Scientist: The target is an HU family DNA-binding protein from Chloroflexota: MNHTQRIAHVARQRRYLTKALVREAVESYFEVLAEDISTGDWVDLPGIGKLQVIQEDANVELTSFGSNGQRVKRRVTRRLRTRIRLYDRFKVRCRNK

The starting design is a 63-residue minibinder: MSDSEALAEGLRMHIGALLESMALEKLKEAKGDKEARKEIMDAYKDALKYAAERVDEIMEALS

Predicted complex (target, then binder):
Amino acid sequence: MNHTQRIAHVARQRRYLTKALVREAVESYFEVLAEDISTGDWVDLPGIGKLQVIQEDANVELTSFGSNGQRVKRRVTRRLRTRIRLYDRFKVRCRNK
Amino acid sequence: MSDSEALAEGLRMHIGALLESMALEKLKEAKGDKEARKEIMDAYKDALKYAAERVDEIMEALS
Repeated sequence: MNHTQRIAHVARQRRYLTKALVREAVESYFEVLAEDISTGDWVDLPGIGKLQVIQEDANVELTSFGSNGQRVKRRVTRRLRTRIRLYDRFKVRCRNK
Repeated sequence: MSDSEALAEGLRMHIGALLESMALEKLKEAKGDKEARKEIMDAYKDALKYAAERVDEIMEALS
């Protein structure tokens, strides 16, 4: 690869939007969202509404599957509850679709 | 449409706007370079599909 080809190669890389770069942006978006939700406070989603995930005390028995597919029963005293409050403007936009 | 479905749509719109902004910025830098524009559009479309899958995963976790 000669000098001119190296320069052209570098220039193309600078203008390039890679699949890895855009997927990283998507992952960063969700990472920030998850961090905001983890506080338990209402999280504002501009133009959409508000979202809250809280840990509630509950006395329930849950069945889940292990990594090998077997049933595992466990008792949990805390559960997650999701609350959603949509802005009226967003609800109108959703109805018009 | 349920509040959950509306939230999922809203999240797709949020991420879509982010990805569109990134793609438009790179398209502006690429100008008339057809090969670069095609690569940018391919990455944008792939990212939209990836983002939709991640929204579905988040909605399932919140349910």

What does the site look like?

Colleague: The binder's two helices cover a largely hydrophobic surface, including the target's helical V22, V26, Y29 and F30 and its strand residues L45, I48, I84 and L86. The target's R15 and R23 offer salt bridges. All structures and outcomes here are computed, with rankings drawn from a predicted interface score and nothing confirmed by experiment.

Scientist: Round one changes A to M at position 6, in the first helix, where alanine only grazes the target's L86, F90 and C94. What happens?

Colleague: The variant is far superior by the score and becomes the current lead. Methionine rests against target L86, K91 and C94, while binder M1 leaves C94. The longer, flexible side chain probably fills space that alanine leaves empty.

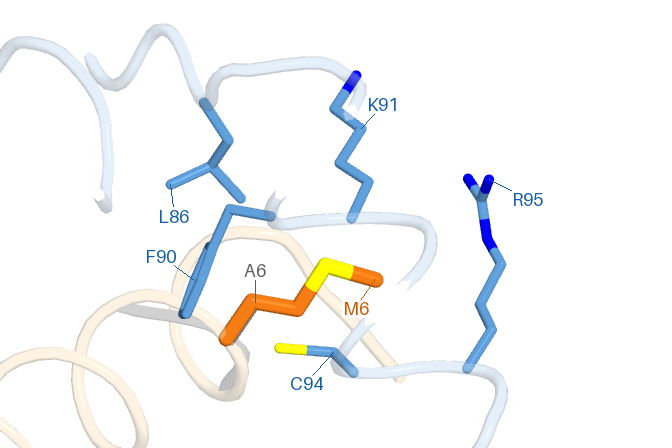
A to M at position 6, with the old side chain gray, the new one orange, and target L86, F90, K91, C94 and R95 blue. Each close-up shows one of several predicted models, with close polar atoms joined by dashes; only those that persist from model to model count as bonds in the text.

Scientist: Next is H to Q at position 14. This first-helix histidine contacts target Y29, L45, P46 and I48, hydrogen bonding to Y29 and the P46 backbone.

Colleague: That ranks lower, so histidine stays. Glutamine preserves the hydrogen bonds but no longer packs against target L45 and P46, suggesting that the ring's shape matters alongside its polar atoms.

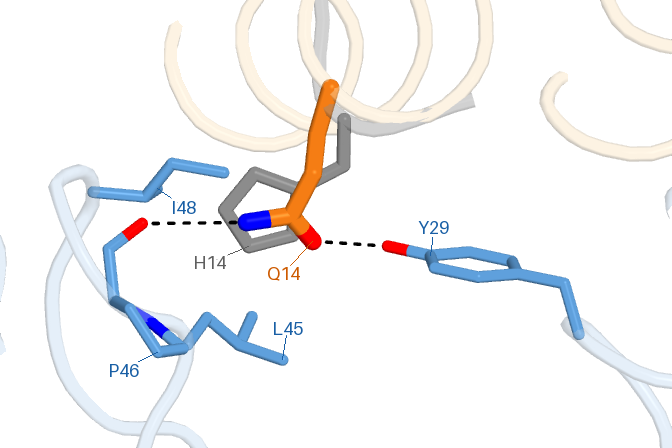
H to Q at position 14, beside target Y29, L45, P46 and I48.

Scientist: What about G to Q at position 10, where the first helix lightly brushes target I48 and F90?

Colleague: It ranks far lower and is dropped. The binder cannot be placed reliably, so there are no new contacts to interpret. Glycine may allow a close approach that leaves no room for glutamine.

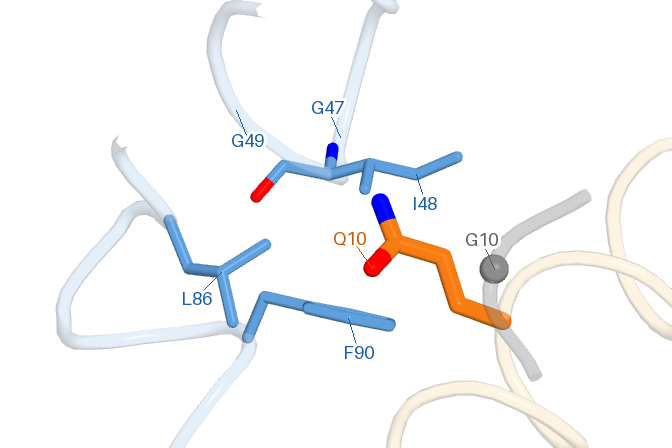
G to Q at position 10, overlaid on the earlier pose, with target G47, I48, G49, L86 and F90.

Scientist: In the second helix, tyrosine 50 lies against target R23, V26 and E27 and hydrogen bonds to E27. How does Y to L at position 50 fare?

Colleague: About level with the current lead, which keeps its tyrosine. Leucine retains target R23 and V26 but gives up E27. Nonpolar packing seems to matter more here than the hydrogen bond.

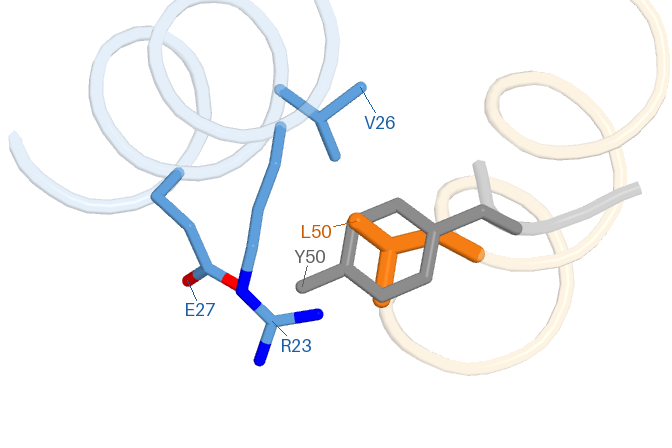
Y to L at position 50, with target R23, V26 and E27.

Scientist: Round five pairs D to F at position 3 with I to K at position 40. The first-helix aspartate touches target I84 and L86, and the second-helix isoleucine touches target Y16 and L17.

Colleague: The pair is far inferior by the score and is discarded, with no dependable binding arrangement predicted. Phenylalanine might crowd the strand, or lysine might bring charge into a nonpolar contact, but their effects cannot be separated.

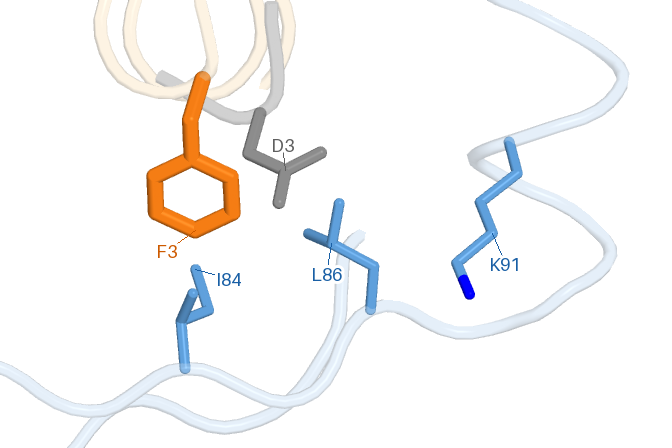
D to F at position 3, with target I84, L86 and K91.

Scientist: And I to V at position 15? That first-helix isoleucine sits against target Y29 and F30.

Colleague: Valine ranks higher, joining M6 in the current lead. It keeps those aromatic neighbours and adds target V26. Being smaller but still branched, it may let the helices settle together more snugly.

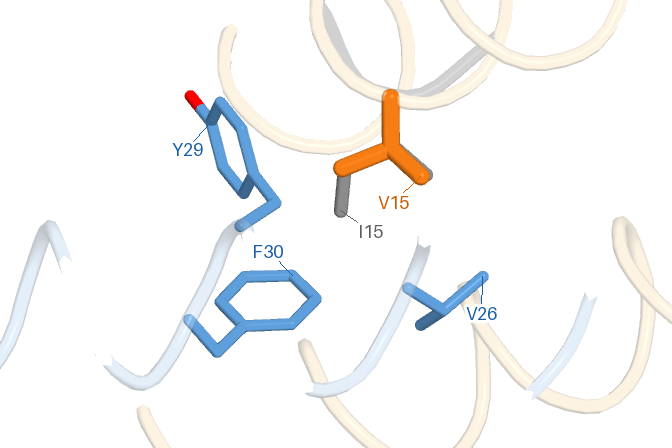
I to V at position 15, beside target V26, Y29 and F30.

Scientist: A turn away, binder L11 contacts target L33. What comes of L to V at position 11?

Colleague: A much lower rank, so leucine remains. The prediction gives no trustworthy placement. Valine may be too short to reach target L33, and its branching near the backbone is generally less favourable in a helix.

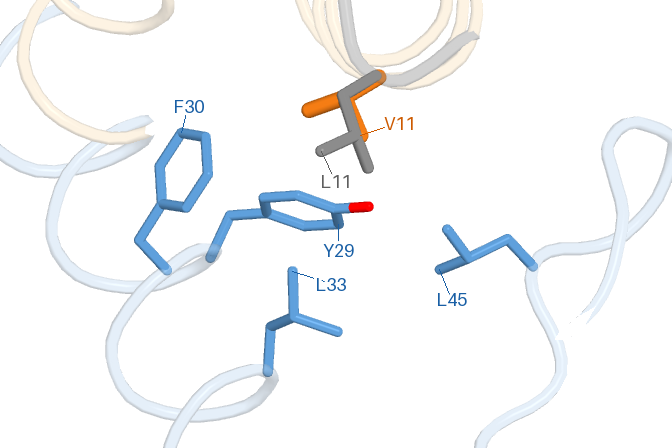
L to V at position 11, with target Y29, F30, L33 and L45.

Scientist: Round eight is A to S at position 36, a second-helix residue with no consistent target contact.

Colleague: Serine is inferior by the score and is not kept. It finds no steady partner either, and although binder L7 gains target L51, the contacts do not explain the result. Serine's weaker helix preference is one possibility.

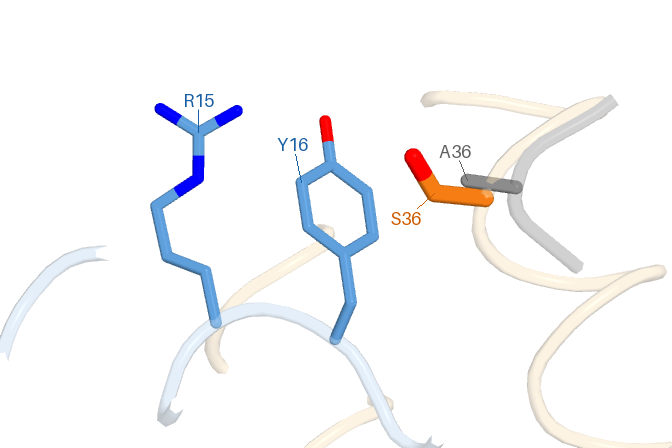
A to S at position 36, near target R15 and Y16.

Scientist: Now take M to E at position 22 with I to L at position 58. The first-helix methionine meets target L17, V22 and A25, and the second-helix isoleucine meets target F30.

Colleague: Together they rank far lower, and neither carries forward. Glutamate has no stable target contact, leucine only skims target L33, and binder H14 loses its hydrogen bond to the target's P46 backbone. A charge facing a hydrophobic patch is a plausible cause, though the change at 58 may contribute.

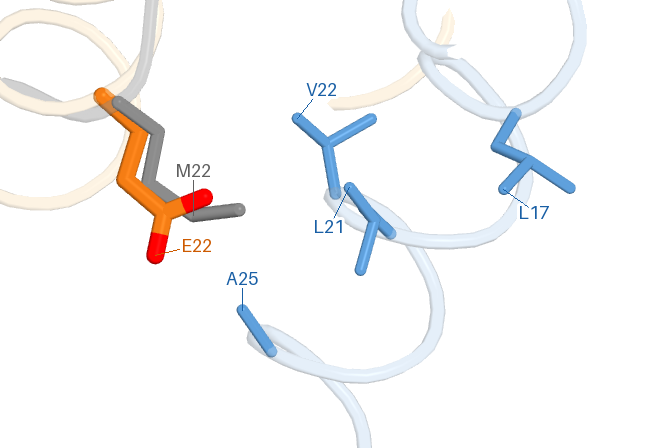
M to E at position 22, with target L17, L21, V22 and A25.

Scientist: What of L to W at position 7 plus H to W at position 14? The first-helix leucine touches target I84, and the histidine sits among target Y29, L45, P46 and I48.

Colleague: By the score this is far inferior, and the current lead stands. W7 spreads over target L45, L51, I84 and L86. W14 keeps target P46 and I48 but trades Y29 and L45 for the target's H3 and I7. Binder V15 and M22 also lose packing, so the large rings may shift the helix out of place.

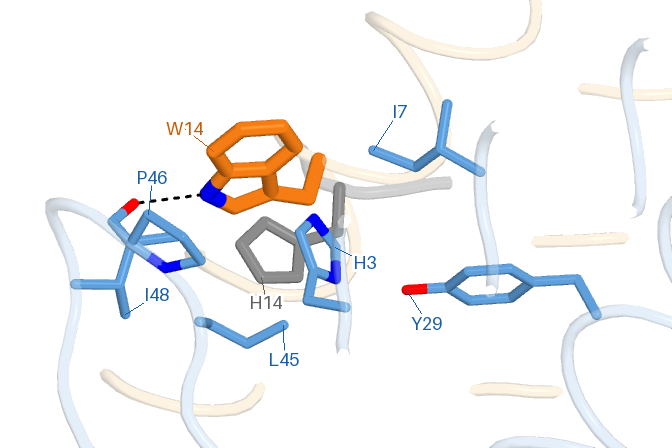
H to W at position 14, with target H3, I7, Y29, L45, P46 and I48.

Scientist: Round eleven combines H to Q at position 14 and Y to L at position 50. The histidine hydrogen bonds to target Y29 and P46, and the tyrosine to target E27.

Colleague: The combination ranks lower and is set aside. Q14 again keeps its hydrogen bonds with reduced packing, and L50 holds target R23 and V26. Given the single substitutions, losing histidine is the likelier cause.

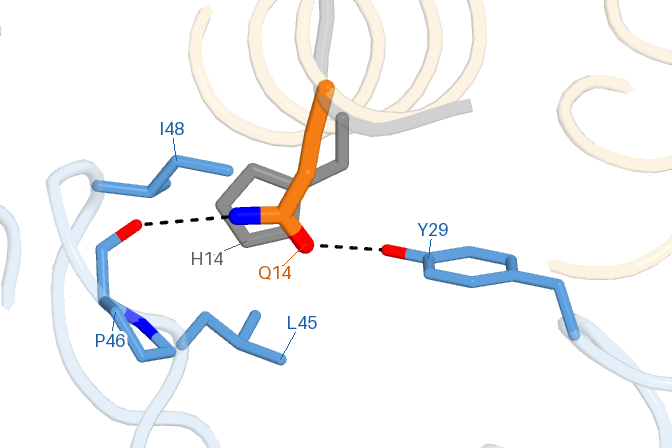
H to Q at position 14, among target Y29, L45, P46 and I48.

Scientist: Then comes H to L at position 14, in that same pocket, with D to E at position 46. The second-helix aspartate touches target K19 and forms a salt bridge with target R23.

Colleague: This ranks much lower, leaving the current lead unchanged. E46 keeps the salt bridge but loses K19, while L14 touches only target I48. Leucine's side chain cannot hydrogen bond, which probably matters, though neither substitution is tested alone.

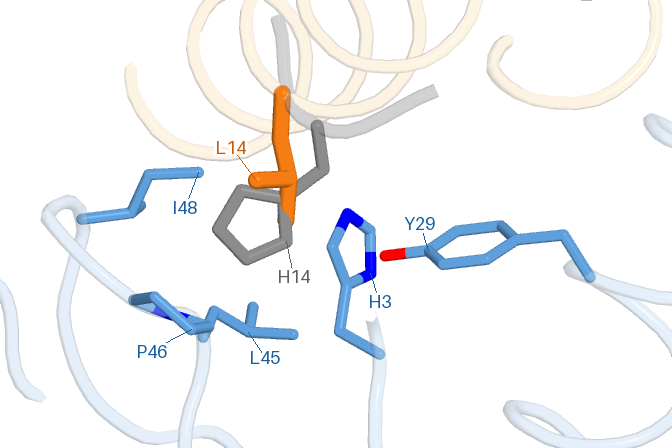
H to L at position 14, with target H3, Y29, L45, P46 and I48.

Scientist: How about Y to K at position 50, replacing the ring that lies along target R23, V26 and E27?

Colleague: Lysine is far inferior by the score, so tyrosine stays. The binder's placement becomes uncertain. Since leucine is tolerated, the trouble may be a positive charge beside target V26 and R23, despite the nearby E27.

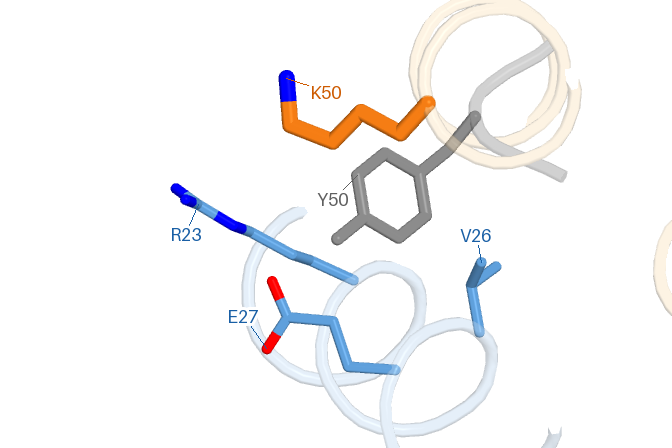
Y to K at position 50, beside target R23, V26 and E27.

Scientist: Round fourteen has L to F at position 7 and E to L at position 39. The leucine contacts target I84, and the second-helix glutamate just brushes target Y16 and L17.

Colleague: The variant ranks lower and is not adopted. F7 reaches target L45, I48, L51, I84 and L86, and L39 settles against target Y16. However, binder D3 loses target I84 and binder L11 loses target L33. Added bulk may disturb neighbouring contacts, though either substitution could be responsible.

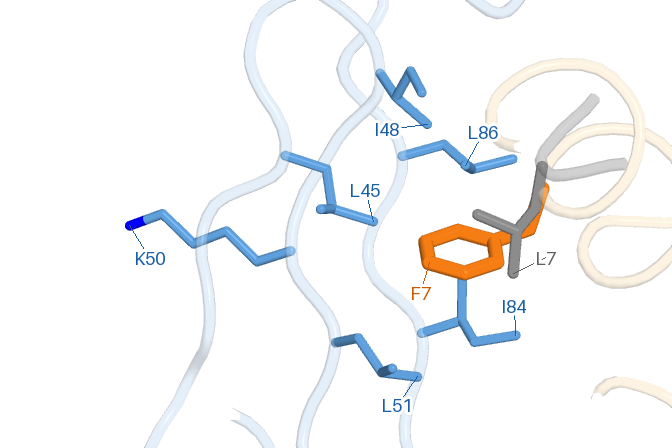
L to F at position 7, with target L45, I48, K50, L51, I84 and L86.

Scientist: What about A to N at position 43 with I to F at position 58? Both are in the second helix, alanine against target L17 and K19, isoleucine against target F30.

Colleague: This pair is superior by the score and becomes the current lead. N43 touches target L17 and hydrogen bonds to its backbone, while F58 nestles among target F30, L33, I37 and L51. Some packing on target V22, K19 and E27 is lost. The ring may fill a hydrophobic hollow while the amide secures the loop, but neither can take sole credit.

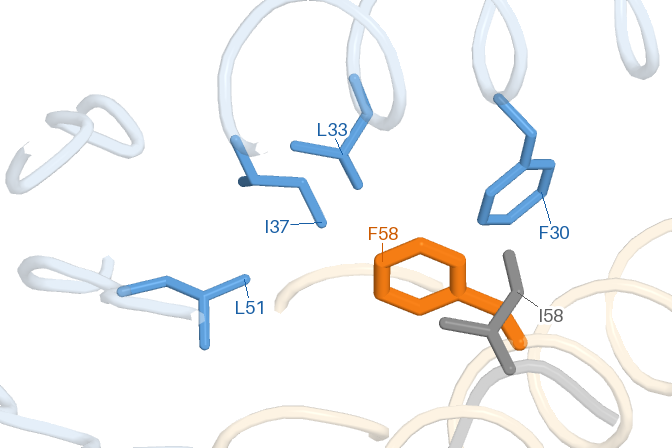
I to F at position 58, with target F30, L33, I37 and L51.

Scientist: And L to M at position 19, where the first helix meets target V22 and V26?

Colleague: The ranking is essentially unchanged, and leucine is retained. Methionine touches the same residues, with small contact shifts elsewhere, so either hydrophobic side chain appears to fit.

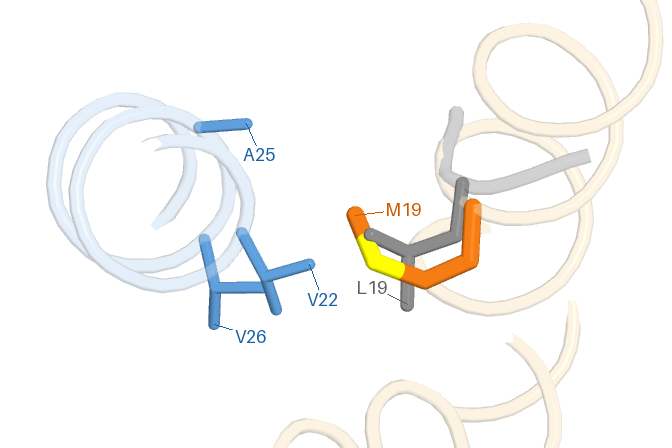
L to M at position 19, near target V22, A25 and V26.

Scientist: Which design ranks highest overall?

Colleague: The one carrying M6, V15, N43 and F58. It ranks far higher than the start and has a confidently predicted interface: MSDSEMLAEGLRMHVGALLESMALEKLKEAKGDKEARKEIMDNYKDALKYAAERVDEFMEALS

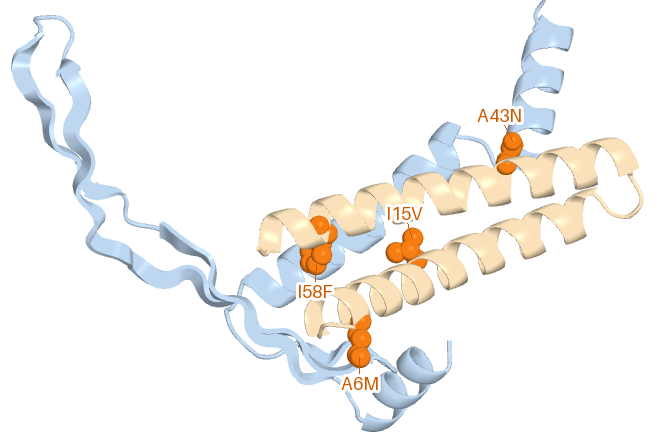
The whole final complex, with the target pale blue, the binder pale orange and side chains that differ from the start as orange spheres.

Scientist: So what does this target want from a binder?

Colleague: The predictions favor hydrophobic side chains sized to their sites. On the binder's first helix, that means methionine at 6 against target L86 and C94, leucine at 11 reaching target L33, and compact valine at 15. Glycine appears to suit the close approach at 10, and histidine at 14 supplies both ring packing and hydrogen bonds. On the second helix, asparagine at 43 and phenylalanine at 58 are favored as a pair. There is latitude for leucine or methionine at 19, and tyrosine or leucine at 50.

The predictions disfavor glutamine at binder positions 10 and 14, valine at 11, serine at 36 and lysine at 50. Paired substitutions also argue, less firmly, against charge at 22 or 40 and large aromatics at 3 or 7. Extra contacts alone do not ensure stronger predicted binding, particularly when the packing around them is disturbed.